Biochemist: The target is an anti-sigma factor antagonist from Paracoccaceae: MEFDINASDGATIITVQAARIDAAVAIRFKDLMQEATDGLDGRIILDLTQVDFIDSSGLGAIVASMKQLQPGQKLELASLNTNVDKVFRLTRMDTVFPIHNDIRTAVSSHAG

The starting nanobody, numbered sequentially along its chain, is: EVQLVESGGGLVQAGGSLRLSCVASGITGYILLMAWYRQPPGNERDWVATILGDDTFYADSVKGRFTVSRDNAKNTLYLQMNSLEPEDTATYYCWDQDHQIWGQGTLVTVSS

Structural biologist: All structures here are predicted, and every effect on binding is computed from them rather than measured.

Biochemist: What do Q97R and D98G do to the nanobody's CDR3?

Structural biologist: The modelled interface deteriorates sharply, leaving no reliable pose. Originally, Q97 rests against the target's T91, while D98 hydrogen-bonds to the side chain and backbone of target S56. Glycine has no side chain to make those bonds, and arginine adds bulk and positive charge, so either could be responsible.

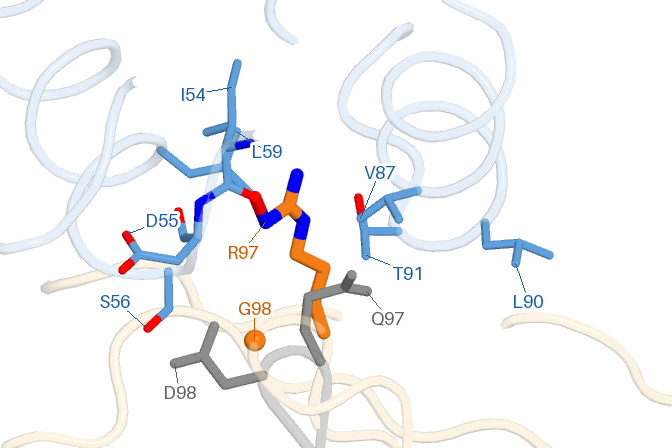
Q97R and D98G near target S56 and T91, with old side chains gray, new ones orange and target residues blue. Only one of the repeated predictions is pictured each time, with dashes for its possible hydrogen bonds; a bond that most other predictions lack is treated as absent in the text.

Biochemist: How about D55Y in CDR2 with D98N?

Structural biologist: Computed binding goes down steeply, and the placement becomes uncertain. The binder's D55 forms a salt bridge with target K67, which tyrosine cannot maintain. Asparagine keeps the shape of D98 but removes its charge. Two polar contacts are disturbed together, so their costs cannot be separated.

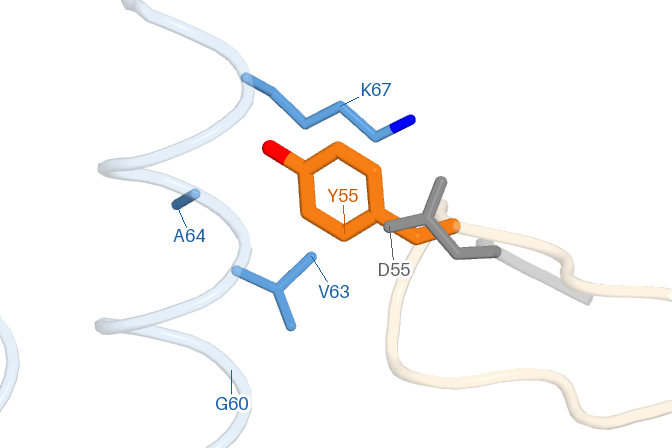
D55Y beside target V63 and K67.

Biochemist: And L32W in CDR1 with D98L?

Structural biologist: That pair ranks far lower, without a trustworthy complex. L32 sits against target S56 and S57, where tryptophan may be too large, and leucine at 98 cannot supply aspartate's hydrogen bonds.

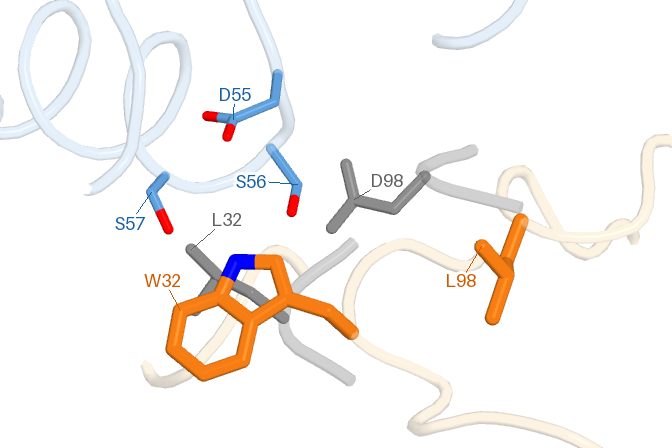
L32W and D98L around target S56 and S57.

Biochemist: What happens with T50Q alone?

Structural biologist: It underperforms badly in silico. T50, in CDR2, hydrogen-bonds to the backbone of target T91. Glutamine is polar too, but its longer reach may overshoot that partner; no dependable pose emerges to check this.

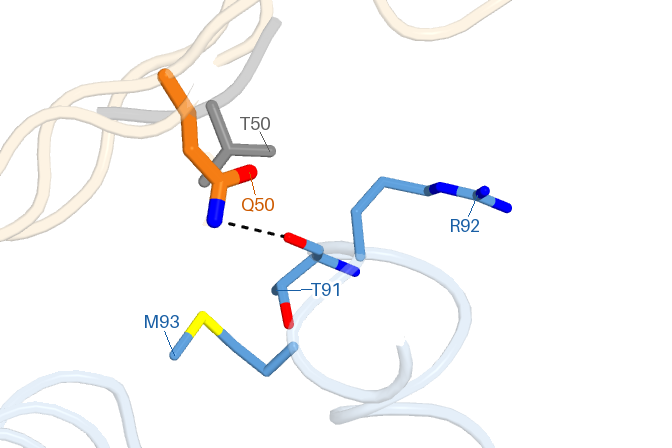
T50Q near target T91, R92 and M93.

Biochemist: What does the step to F57M bring?

Structural biologist: A design that is much inferior by the score and cannot be placed reliably. F57, also in CDR2, lies on target M93 and V96. Methionine stays hydrophobic, so the loss suggests that a flat, rigid ring matters here.

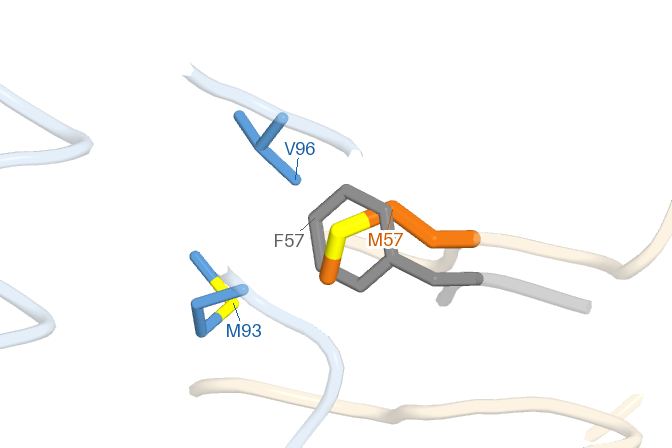
F57M beside target M93 and V96.

Biochemist: Back at position 50, what about T50K?

Structural biologist: Again the modelled interface deteriorates severely, with no credible pose. Lysine replaces the short hydroxyl-bearing side chain that meets the T91 backbone with a long, charged one. Its failure alongside glutamine suggests limited room.

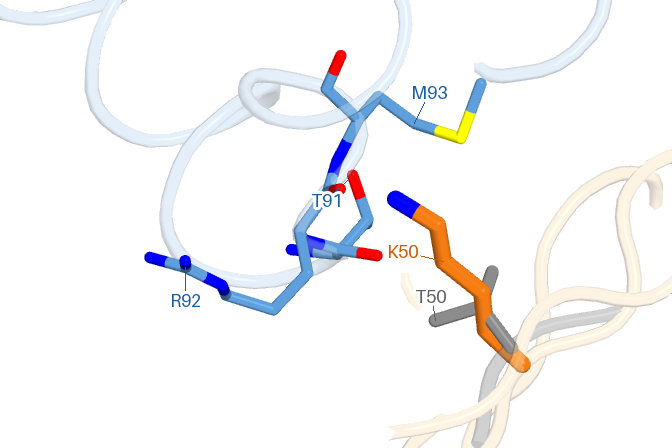
T50K laid onto the earlier design's pose, near target T91 and R92.

Biochemist: How does L52V in CDR2 fare?

Structural biologist: Computed binding is essentially unchanged. L52 covers L59, G60 and V63 on a target helix. The shorter valine keeps L59 and trades the other two for M93, while the binder's L33 picks up L59. The exchange seems to balance out, and the starting sequence remains the working design.

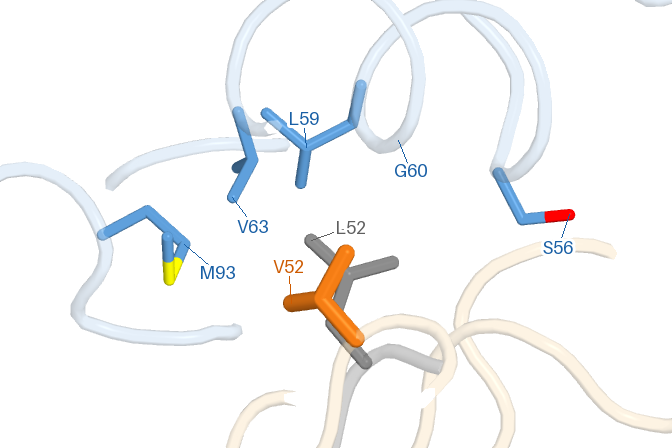
L52V among target L59, G60, V63 and M93.

Biochemist: And D98Q by itself?

Structural biologist: It ranks much lower, and the docking is no longer reliable. With nothing else changed, this points to the hydrogen bonds between D98 and target S56 as important in this design. A longer, neutral amide apparently cannot substitute.

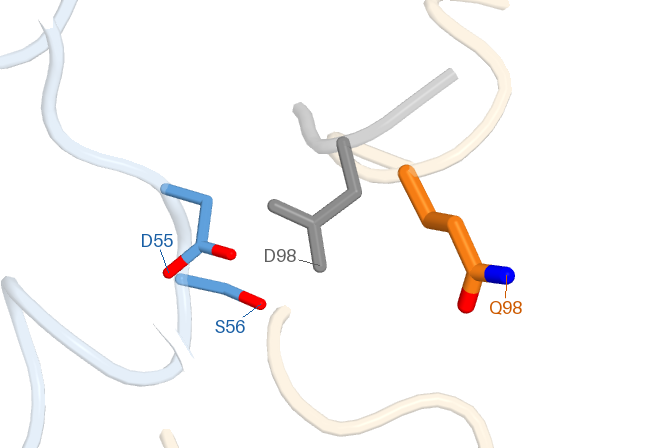
D98Q next to target D55 and S56.

Biochemist: Suppose Q97D is combined with D98T?

Structural biologist: Computed binding goes down heavily, with no convincing pose. An acid remains in the loop, but it moves to the position facing target T91, and threonine may not reproduce the bonds to S56. Either edit could do the damage.

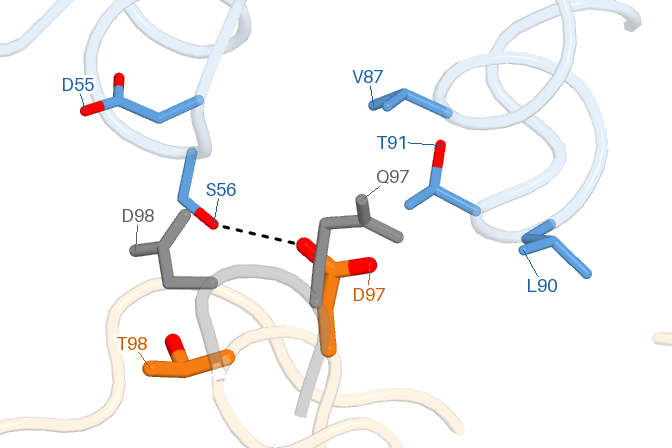
Q97D and D98T near target S56, V87 and T91.

Biochemist: What is the result of L52Y?

Structural biologist: It is far inferior by the score. Leucine fits against the target helix around G60, and a tyrosine ring plausibly crowds that spot, although the predicted complex is too uncertain to show it.

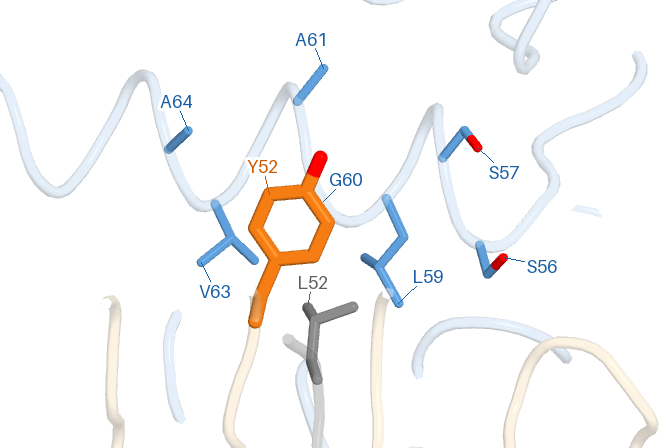
L52Y against target L59, G60 and V63.

Biochemist: And T50L together with L52Q?

Structural biologist: They underperform by a wide margin in silico and yield no reliable arrangement. Leucine removes the hydroxyl that bonds to target T91, while glutamine puts a polar group against the nonpolar L59 and V63. Both are plausible liabilities.

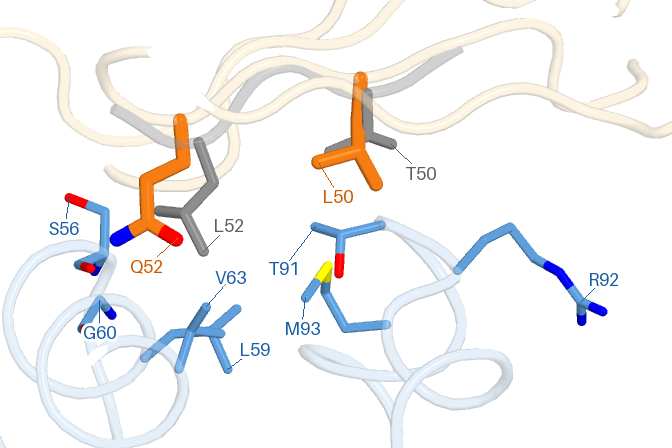
T50L and L52Q laid onto the earlier design's pose, near target L59, V63 and T91.

Biochemist: What about F57Y?

Structural biologist: The modelled interface improves, and this becomes the working design. Tyrosine keeps the ring on target M93 and V96. The binder's D55 loses its packing against K67 but retains the salt bridge. The added hydroxyl has no evident partner, so the contacts do not explain the gain.

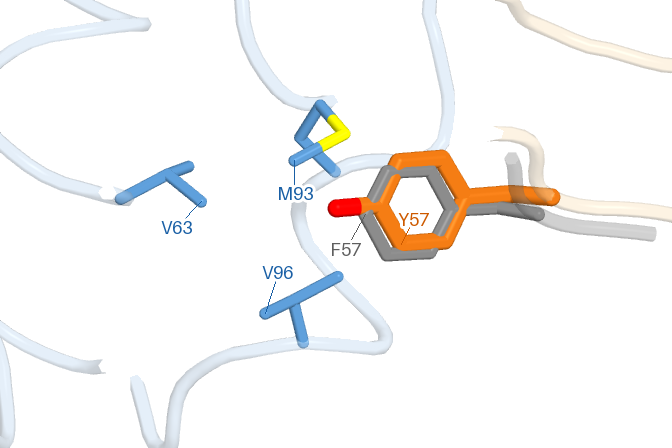
F57Y beside target M93 and V96.

Biochemist: On that background, what does L52G do?

Structural biologist: The design ranks far lower and loses any dependable pose. Glycine removes the side chain covering target L59 and may also loosen the loop. Since valine is tolerated and tyrosine is not, a moderately sized aliphatic residue seems to suit this position.

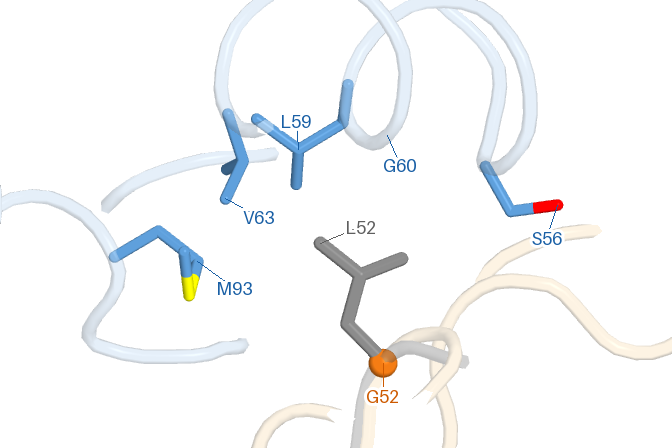
L52G laid onto the earlier design's pose, near target L59, G60 and V63.

Biochemist: How does D98E turn out?

Structural biologist: Computed binding goes down a long way, and the binder's position is uncertain. The charge is preserved, so the extra methylene probably spoils the hydrogen-bond geometry at target S56 in this design.

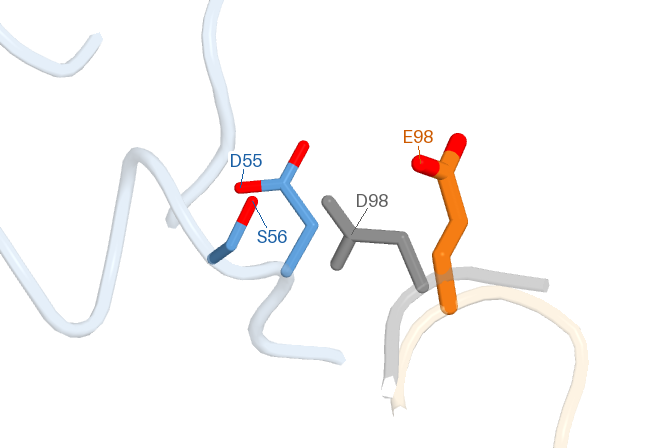
D98E next to target D55 and S56.

Biochemist: And the binder edit D55F?

Structural biologist: It outperforms the working design in silico and replaces it. The salt bridge to K67 disappears, and the ring settles on target V63, M66 and V96. Burying this hydrophobic patch is probably worth more than an ion pair competing with water.

The neighbourhood shifts as well. The binder's Y57 now hydrogen-bonds to the T91 backbone and touches T91 and R92, while L33 loses contact with target S56, and Q97 with target V87.

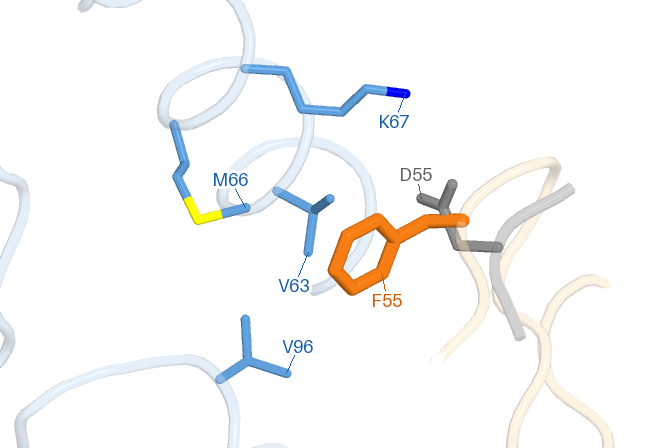
D55F among target V63, M66, K67 and V96.

Biochemist: What comes of Q97F with D98E?

Structural biologist: The pair ranks higher, and both edits are carried forward. Where Q97 touched only target T91, F97 spans S56, V87 and T91, and the binder's W95 gains contact with L90. E98 gives up aspartate's hydrogen bonds and only grazes S56.

It is tempting to infer that aromatic packing compensates, since D98E alone does so poorly. But that step came before F55 was present, and Q97F is never tried alone, so the credit stays with the pair.

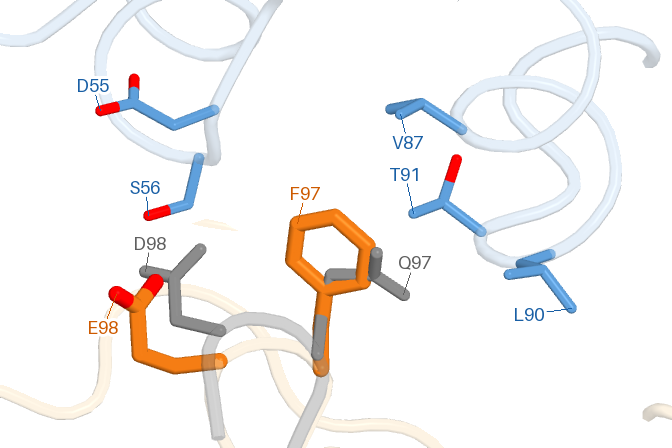
Q97F and D98E near target S56, V87, L90 and T91.

Biochemist: What does F55Y change?

Structural biologist: It is inferior by the score, so F55 stays. The ring touches the same target residues, V63, M66 and V96, leaving no obvious explanation in the contacts. Perhaps the hydroxyl is costly to strip of water beside such a nonpolar patch.

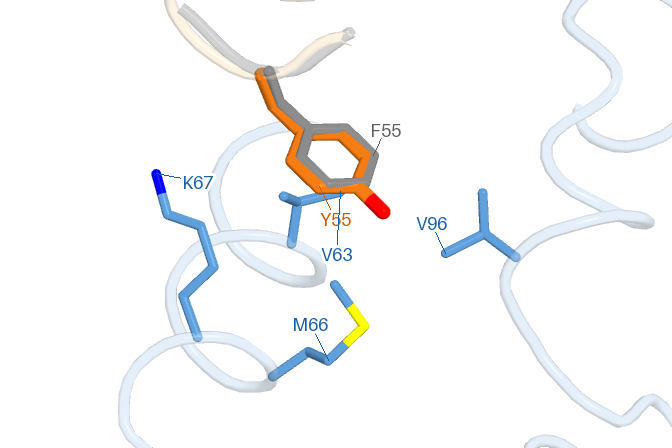
F55Y among target V63, M66 and V96.

Biochemist: And Y57L?

Structural biologist: The modelled interface deteriorates greatly. Leucine keeps target R92 and V96 but loses T91, including the backbone hydrogen bond, and M93. The binder's L52 and F55 pick up M93 and L33 regains S56, yet F55 slips off M66. As with methionine here, hydrophobicity without a ring seems insufficient.

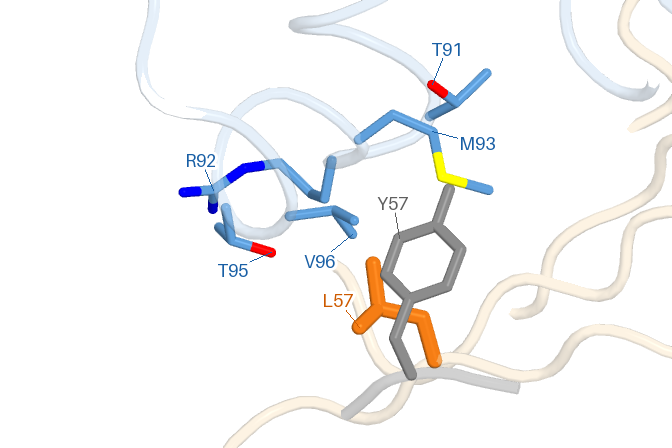
Y57L near target T91, R92, M93 and V96.

Biochemist: Which design comes out best overall?

Structural biologist: The one carrying D55F, F57Y, Q97F and D98E. It ranks far higher than the start, with a confidently predicted interface. Its sequence is: EVQLVESGGGLVQAGGSLRLSCVASGITGYILLMAWYRQPPGNERDWVATILGDFTYYADSVKGRFTVSRDNAKNTLYLQMNSLEPEDTATYYCWDFEHQIWGQGTLVTVSS

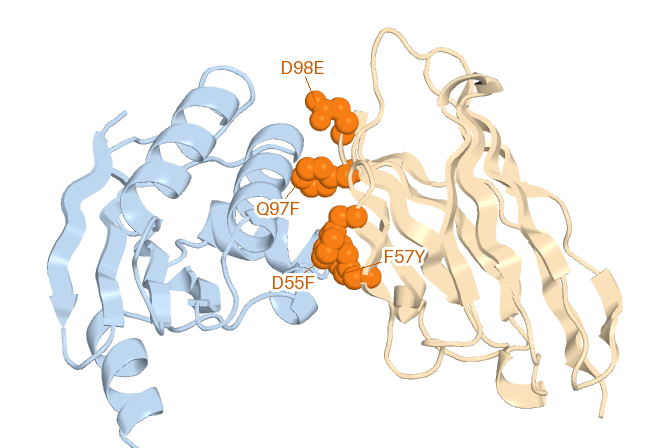
The final complex, with the target pale blue, the binder pale orange and side chains that differ from the start as orange spheres.

Biochemist: So what does this target want from a binder?

Structural biologist: The predictions favor aromatic rings over its largely nonpolar helical surface. That means phenylalanine at binder position 55 for target V63, M66 and V96, and tyrosine at 57 for the T91 to M93 stretch and V96. Phenylalanine at 97, favored together with E98, covers target S56, V87 and T91.

Between these, the models prefer compact residues: leucine or valine at 52 against target L59, and threonine at 50 bonding to the T91 backbone. The binder's Y37 bonds to the backbone of target L90, and L32, L33, W47 and W95 add packing, though their individual contributions are untested.

The predictions argue against long side chains at 50, glycine or a bulky ring at 52, a hydroxyl on the ring at 55, and losing the ring at 57. They also favor keeping D98 and its bonds to target S56 unless other contacts can compensate, since its replacement is tolerated only with F55, Y57 and F97 in place.